# A minibinder for a DUF3800 domain-containing protein

The target, a DUF3800 domain-containing protein from Actinomycetes: MAEIYMYADETGNMDLTRTPGASLYFGFGTAVFVGEHGKEIWEGLRLRCDLERRGVNLPRGLHAKDDSHATREEVFDLIGRQVPRLDATFLCKSRAHPSIRERSHWLYKLAWYSHFRELLPLISRSGDTIYVIVATLTTNRRLMDAREALADVCRELAADRDVVLCIWDAQSAWGIQVADYSLWGVQRILEGRQCKWFETHIQPNLASLLTPWGTA

The starting binder, 63 residues long: MDEFDHLSDDELFALLVEAEYKYGGRGDVEAIIAKMDPEDRRRYAEIELRLDLRAKGLKYRPR

Structure prediction before any mutation:
């Protein structure tokens, strides 16, 4: 019986319009550590402290989209040494069925469901405890959608995993920051943009990339 | 020949990091860019665009 820690992050917005602010995808990703990983957490804490000691301003913590290229270099170097299991699911919004366009919260639940339906049977066994640790739940509706998606997956797996949804502060959670950085890099590649660290620091640990609706 | 056309991706990234250090080192990239002189800010943005275009197999075309 294992304890599995799945740190989750989301990327892209729920805007299904074709406005300039709408992202091409809604993405969901996890960084997975099995059992004890206190060394990895401590290393992340030490990195953050060392960056701040050297004068790096991190008002919102480590966040790949906001961080300078120099900071990204150090963070990805550490992630690459920790070798987390990475998995990502991206929904191409331009390919969404018309019925989903009228109910954007379904996009959110579908991303959670698709990701965990595929991943839980691959990384876990009957009797395992699974902590799903996330920080980007901004509404009660999203919290309900995430819980319903996880419950649906567990029902389909004969419900013999103990899945615990944990909502943490991303600024204080290295594992969520690992997911953030990794998902950011995958998103850049899917959007045809350069990511210096994708081939060397993300792709080797990316066990799956699911695009249920294809790519843009 | 443009000054950036012959530079590798690694060389272009090094220029971005150099510019970041010139204006206060590391941190929130938006705040660093806001401190840049107009020419350095333009060069920084151009280098980022060139890297994105190279990832797509496209050429940079100045306006």
């Amino acid at each position: 019986m294992a304890e599995i820690y799945m740190y989750a992050d989301e990327t892209g917005n729920m805007d299904l319009t074709r406005t300039p602010g709408a992202s091409l995808y809604f993405g969901f990703g996890t960084a997975v550590f099995v059992g004890e990983h206190g060394k990895e957490i401590w290393e992340g804490l030490r990195l953050r402290c060392d960056l701040e000691r050297r004068g790096v301003n991190l008002p919102r913590g480590l966040h790949a989209k906001d961080d300078s290229h120099a900071t990204r270099e150090e963070v990805f170097d550490l992630i690459g040494r920790q070798v987390p299991r990475l998995d990502a699911t991206f929904l191409c919004k331009s390919r969404a069925h018309p019925s989903i366009r009228e109910r954007s919260h379904w996009l959110y639940k579908l991303a959670w469901y698709s990701h965990f339906r595929e991943l839980l049977p691959l990384i876990s066994r009957s009797g395992d405890t699974i902590y799903v640790i996330v920080a980007t739940l901004t509404t009660n509706r999203r919290l309900m959608d995430a819980r319903e998606a996880l419950a649906d997956v567990c029902r389909e797996l004969a419900a013999d995993r103990d899945v615990v949804l944990c909502i943490w502060d991303a600024q204080s959670a290295w594992g969520i920051q690992v997911a953030d950085y990794s998902l950011w890099g995958v998103q850049r590649i899917l959007e045809g943009r350069q990511c210096k660290w994708f081939e060397t620091h993300i792709q080797p640990n990316l066990a799956s990339l699911l695009t249920p609706w294809g790519t843009a | 020949m443009d000054e950036f056309d012959h530079l590798s991706d690694d060389e272009l990234f090094a220029l971005l990091v150099e510019a970041e250090y010139k204006y206060g080192g590391r941190g929130d990239v938006e705040a660093i860019i806001a401190k840049m002189d107009p020419e350095d800010r333009r060069r920084y943005a151009e280098i980022e665009l060139r890297l994105d275009l190279r990832a797509k197999g496209l050429k940079y075309r100045p306006r």

The site spans three stretches of the target's helices and loops: Leu51 to Arg60, Asp66 to Glu74, and Arg188 to Lys196. The binder faces them with three helices and the loop after helix 1. Each variant makes one swap in the baseline, the best design so far. All structures and binding effects here are model predictions, and experiments might show something different.

## Helices 2 and 3

What does V29A do to binding? It enhances predicted binding. The binder's Val29, in helix 2, rests against the target's Asp67 and Ser68 and forms a backbone hydrogen bond with Asp66. Alanine gives up the Asp67 contact but keeps the rest, so a smaller side chain may sit more easily against this polar loop. Ala29 joins the baseline.

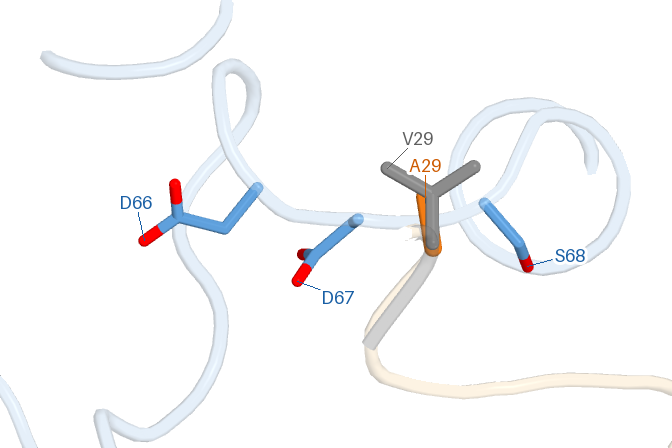
V29A beside the target's Asp66, Asp67 and Ser68, with the old side chain gray, the new one orange and target residues blue. Here and below, any dashes link polar atoms that lie close in one sampled model; the discussion ignores those that don't recur across predictions.

How does A55P alter recognition of the target? Predicted recognition worsens sharply. The binder's Ala55, in helix 3, lies against the target's Arg193 and Gln194, but with proline no reliable binding arrangement emerges. Proline lacks a backbone NH and probably distorts the helix where it meets the target.

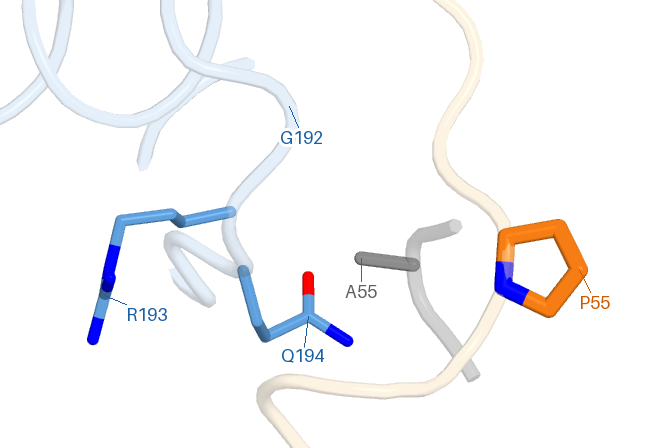
A55P near the target's Gly192, Arg193 and Gln194.

Is it true that L51D would boost affinity? No, computed affinity falls steeply. One helical turn from Ala55, the binder's Leu51 leans on the target's Gln194. The aspartate variant cannot be placed with confidence, perhaps because a short, charged group loses that packing and is costly to shield from water.

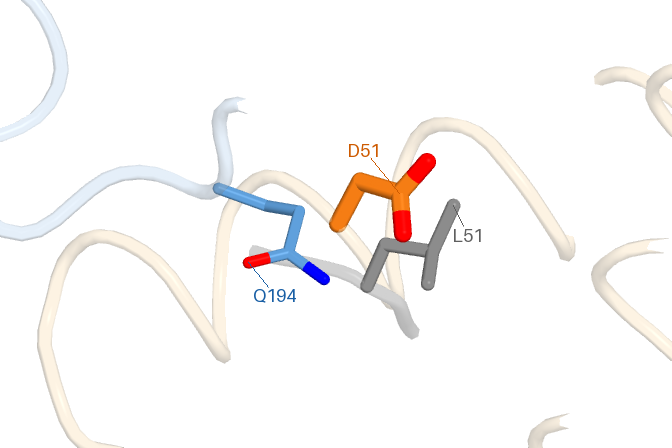
L51D laid onto the earlier design's pose, with the target's Gln194.

Is D52S an upgrade? No, it is predicted to be a major downgrade. The binder's Asp52, also in helix 3, forms salt bridges with the target's Arg188 and Arg193 and a hydrogen bond to the backbone of Gln194. Neutral serine cannot make salt bridges, which likely explains why the variant finds no dependable fit. Ala55, Leu51 and Asp52 all stay in the binder.

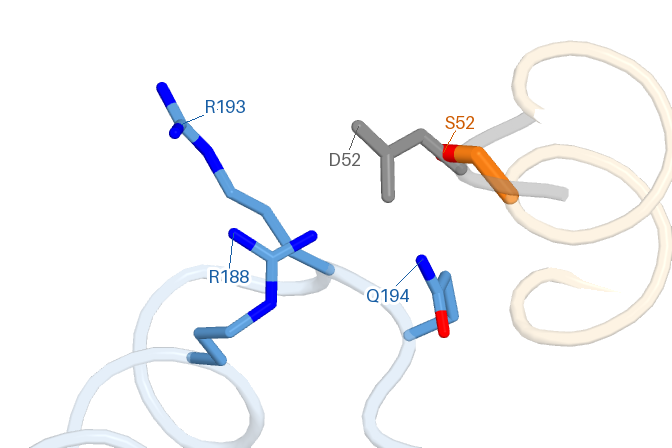
D52S with the target's Arg188, Arg193 and Gln194.

## Around the target's His69

Suppose you are deciding whether to order F13D: does it bind better or worse than the baseline? Worse, the model predicts. The binder's Phe13, in helix 1, covers the target's His69, Gln194 and Lys196. Aspartate gains a salt bridge with Lys196, but loses His69 and Gln194 and puts its negative charge near the target's Glu73. The binder's Arg26 also picks up a contact with the target's Thr71. These gains apparently cannot replace the ring's broad packing, and Phe13 stays.

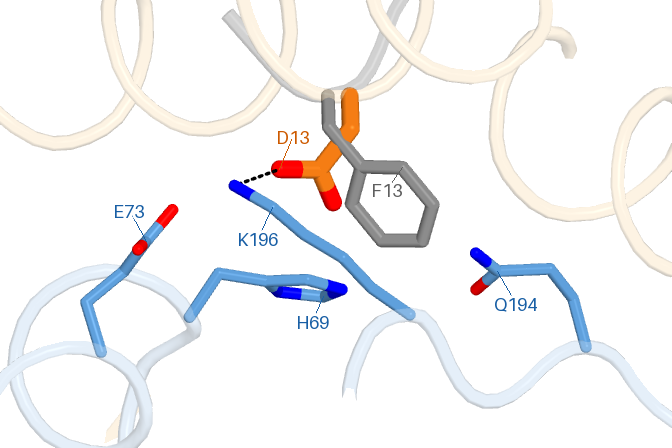
F13D among the target's His69, Glu73, Gln194 and Lys196.

What is the likely effect of E48Q? A large loss in predicted binding. The binder's Glu48 reaches from helix 3 to the target's His69. Glutamine has nearly the same shape without the charge, yet the modelled complex becomes uncertain. That single packing contact hardly explains so large a drop, and the swap is discarded.

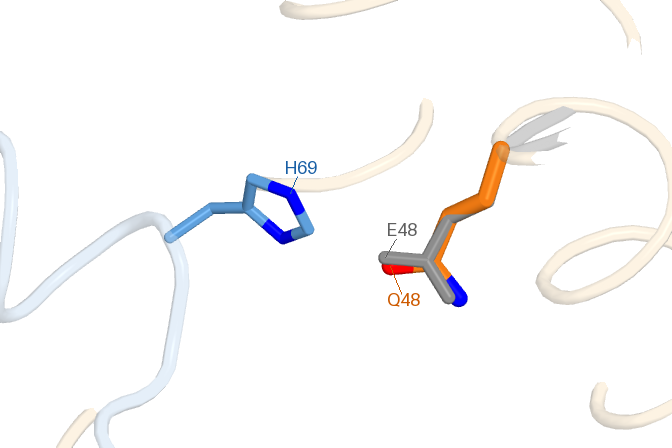
E48Q next to the target's His69.

How would you sum up the consequence of E20Q? Greatly reduced binding in the model. The binder's Glu20, in helix 1, nestles against the target's Ser68 and His69 and hydrogen-bonds to the backbone of His69 and Ala70. Backbone NH groups at the start of a helix suit a negative carboxylate. A neutral amide is presumably a poorer partner, and no trustworthy arrangement is found. Glu20 remains.

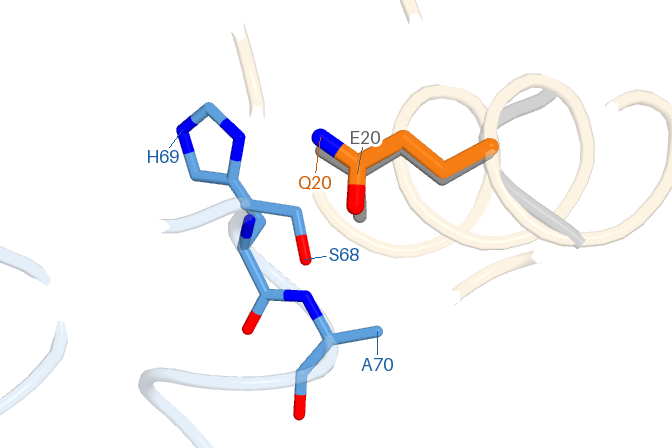
E20Q laid onto the earlier design's pose, with the target's Ser68, His69 and Ala70.

## Helix 1 and the following loop

How does D9N change the way the binder recognises the target? Predicted recognition improves. In the baseline, the binder's Asp9 in helix 1 hydrogen-bonds to the target's Gln194. Asparagine makes no lasting contact with the target, and the binder's Val17 also loses touch with the target's His69. The contacts do not explain the gain, though removing a charge from this acidic helix might help. Asn9 is carried forward.

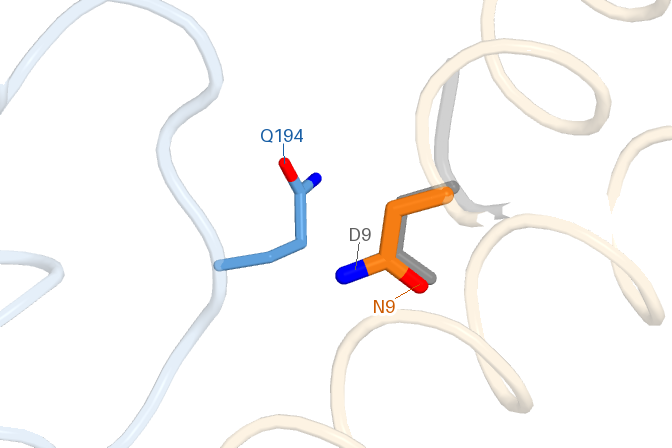
D9N with the target's Gln194.

Would R26Q raise affinity, true or false? True, predicted affinity rises a great deal. The binder's Arg26, in the loop, forms a salt bridge with the target's Glu74 but sits close to the like charge of Arg54. Glutamine hydrogen-bonds to both and to the backbone of Ala70, while still fitting against Val56, Ala70 and Thr71. An amide can both donate and accept hydrogen bonds, so it probably serves this mixed-charge patch without the repulsion. Gln26 enters the baseline.

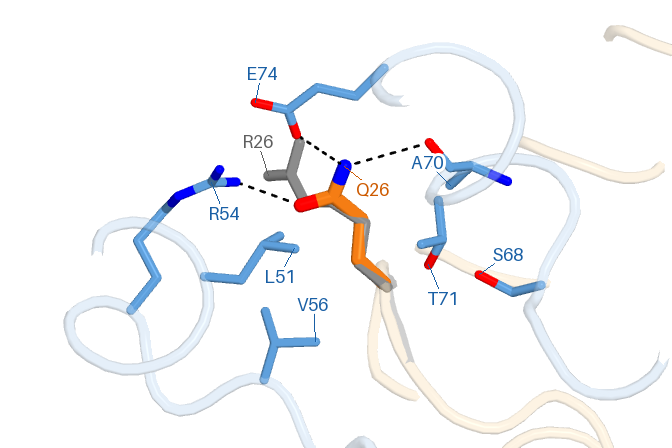
R26Q amid the target's Leu51, Arg54, Val56, Ser68, Ala70, Thr71 and Glu74.

Does Y21L count as an upgrade? No, it is a predicted downgrade. The binder's Tyr21, in helix 1, rests on the target's Ala70. Leucine holds no consistent contact, and the binder's Gln26 loses its hydrogen bond to the Ala70 backbone. The longer aromatic side chain may both reach the target and steady the nearby loop. Tyr21 is kept.

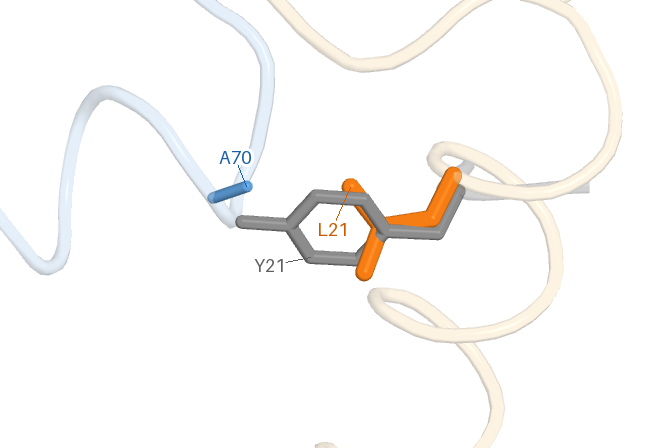
Y21L near the target's Ala70.

## The target's His69 and neighbouring loops

If you ordered E48L, should you expect better or worse binding than the baseline's? Worse, by prediction. The binder's Glu48 now hydrogen-bonds to the target's His69, which leucine only grazes, although the binder's Glu20 and Tyr44 gain hydrogen bonds to that histidine. Both replacements at position 48 remove a carboxylate, suggesting that it matters. The contacts leave unclear why leucine costs less than glutamine did on an earlier baseline. Glu48 stays.

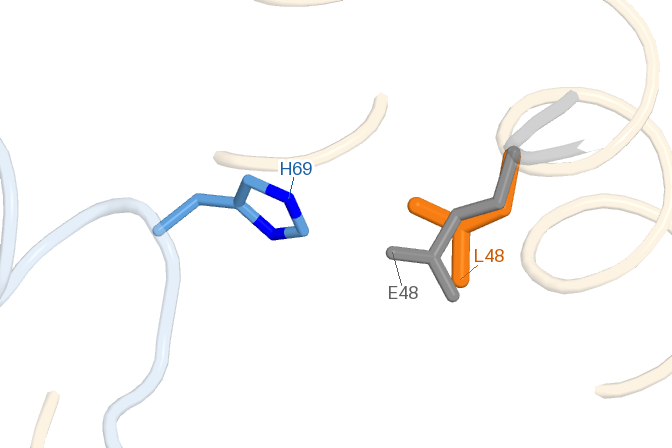
E48L beside the target's His69.

What is D28T likely to do? The predicted result is a large loss in binding. The binder's loop residue Asp28 forms a salt bridge with the target's Arg60, lies against Pro59 and shares a backbone hydrogen bond with Asn57. Threonine merely brushes the target's loops, and the binder's Gln26 loses contact with the target's Thr71. Losing the charge and adding a branch near the backbone may unseat the loop, so Asp28 is retained.

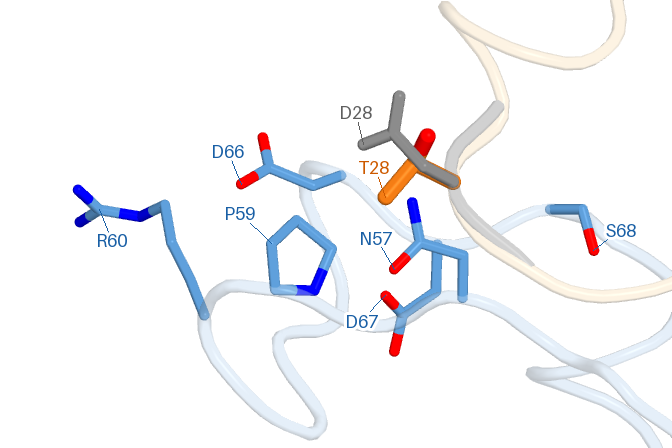
D28T with the target's Asn57, Pro59, Arg60, Asp66, Asp67 and Ser68.

In short, what does E20D mean for binding? Predicted binding is much reduced. Aspartate keeps the charge of the binder's Glu20 and its hydrogen bonds to the backbone of the target's His69 and Ala70. But it is one carbon shorter and no longer fits against Ser68 and His69, while the binder's Ala29 also loses Ser68. Reach seems to matter as well as charge, and the baseline is unchanged.

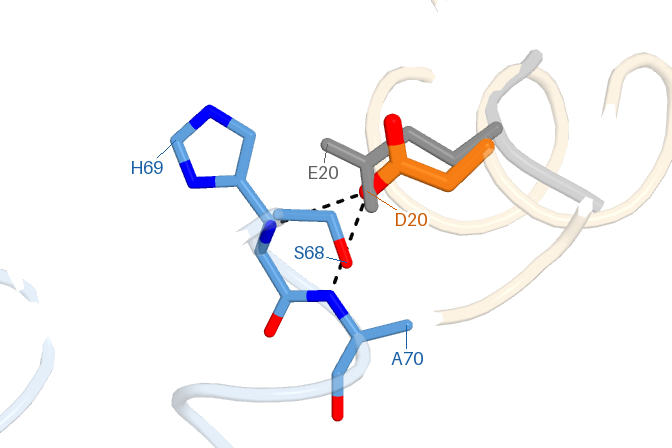
E20D with the target's Ser68, His69 and Ala70.

How does E20K affect recognition? It becomes far poorer in the model, with no convincing placement of the binder. Lysine is long, but its positive tip cannot accept the hydrogen bonds that the binder's Glu20 takes from the target's backbone. Together, the three replacements suggest a need for both glutamate's charge and its length, so it stays.

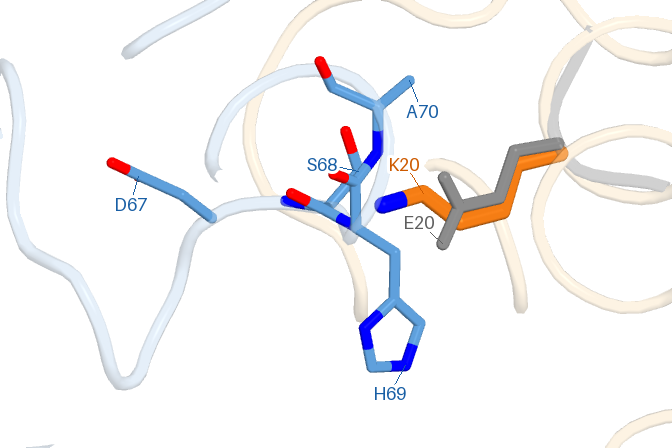
E20K laid onto the earlier design's pose, with the target's Asp67, Ser68, His69 and Ala70.

Is it true that Y44K would strengthen binding? No, predicted affinity drops heavily, and the binder's position becomes uncertain. The binder's Tyr44, in helix 3, only skims the target's His69 in this baseline, too little to explain the loss. Its ring may support the binder's fold, or a positive charge may be unwelcome near the histidine. Tyr44 remains.

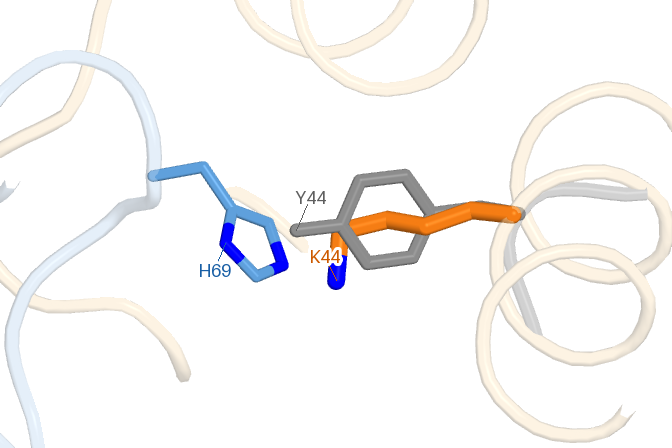
Y44K laid onto the earlier design's pose, with the target's His69.

## What the target wants from a binder

The best design combines V29A, D9N and R26Q. It is predicted to bind far better than the start, with a confidently modelled interface.

Its sequence: MDEFDHLSNDELFALLVEAEYKYGGQGDAEAIIAKMDPEDRRRYAEIELRLDLRAKGLKYRPR

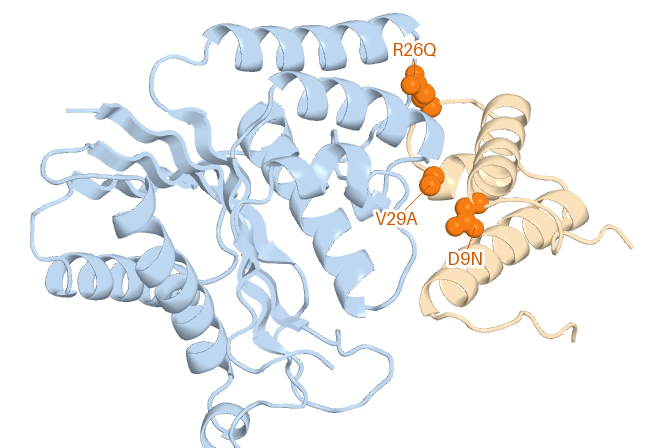
The whole final complex, with the target pale blue, the binder pale orange and side chains that differ from the start as orange spheres.

The predictions favor acidic side chains at four binder positions: Glu20 against the backbone of the target's His69 and Ala70, Asp28 against Arg60, Glu48 beside His69, and Asp52 against Arg188 and Arg193. Where the target's Arg54 and Glu74 meet, they favor a neutral amide, the binder's Gln26.

For packing, they favor the binder's aromatic Phe13 over the target's His69 and Lys196, Tyr21 on Ala70, Leu51 and Ala55 along the loop bearing Gln194, and a small Ala29 by Ser68. The binder's Tyr44 and Asn9 are also preferred, for reasons the contacts leave open.

They argue against neutralising those four acids, shortening Glu20 or reversing its charge, putting charges at binder positions 13, 44 or 51, and placing proline at 55. A salt bridge alone is no guarantee of better predicted binding: the charges around it and the packing it displaces appear to count too.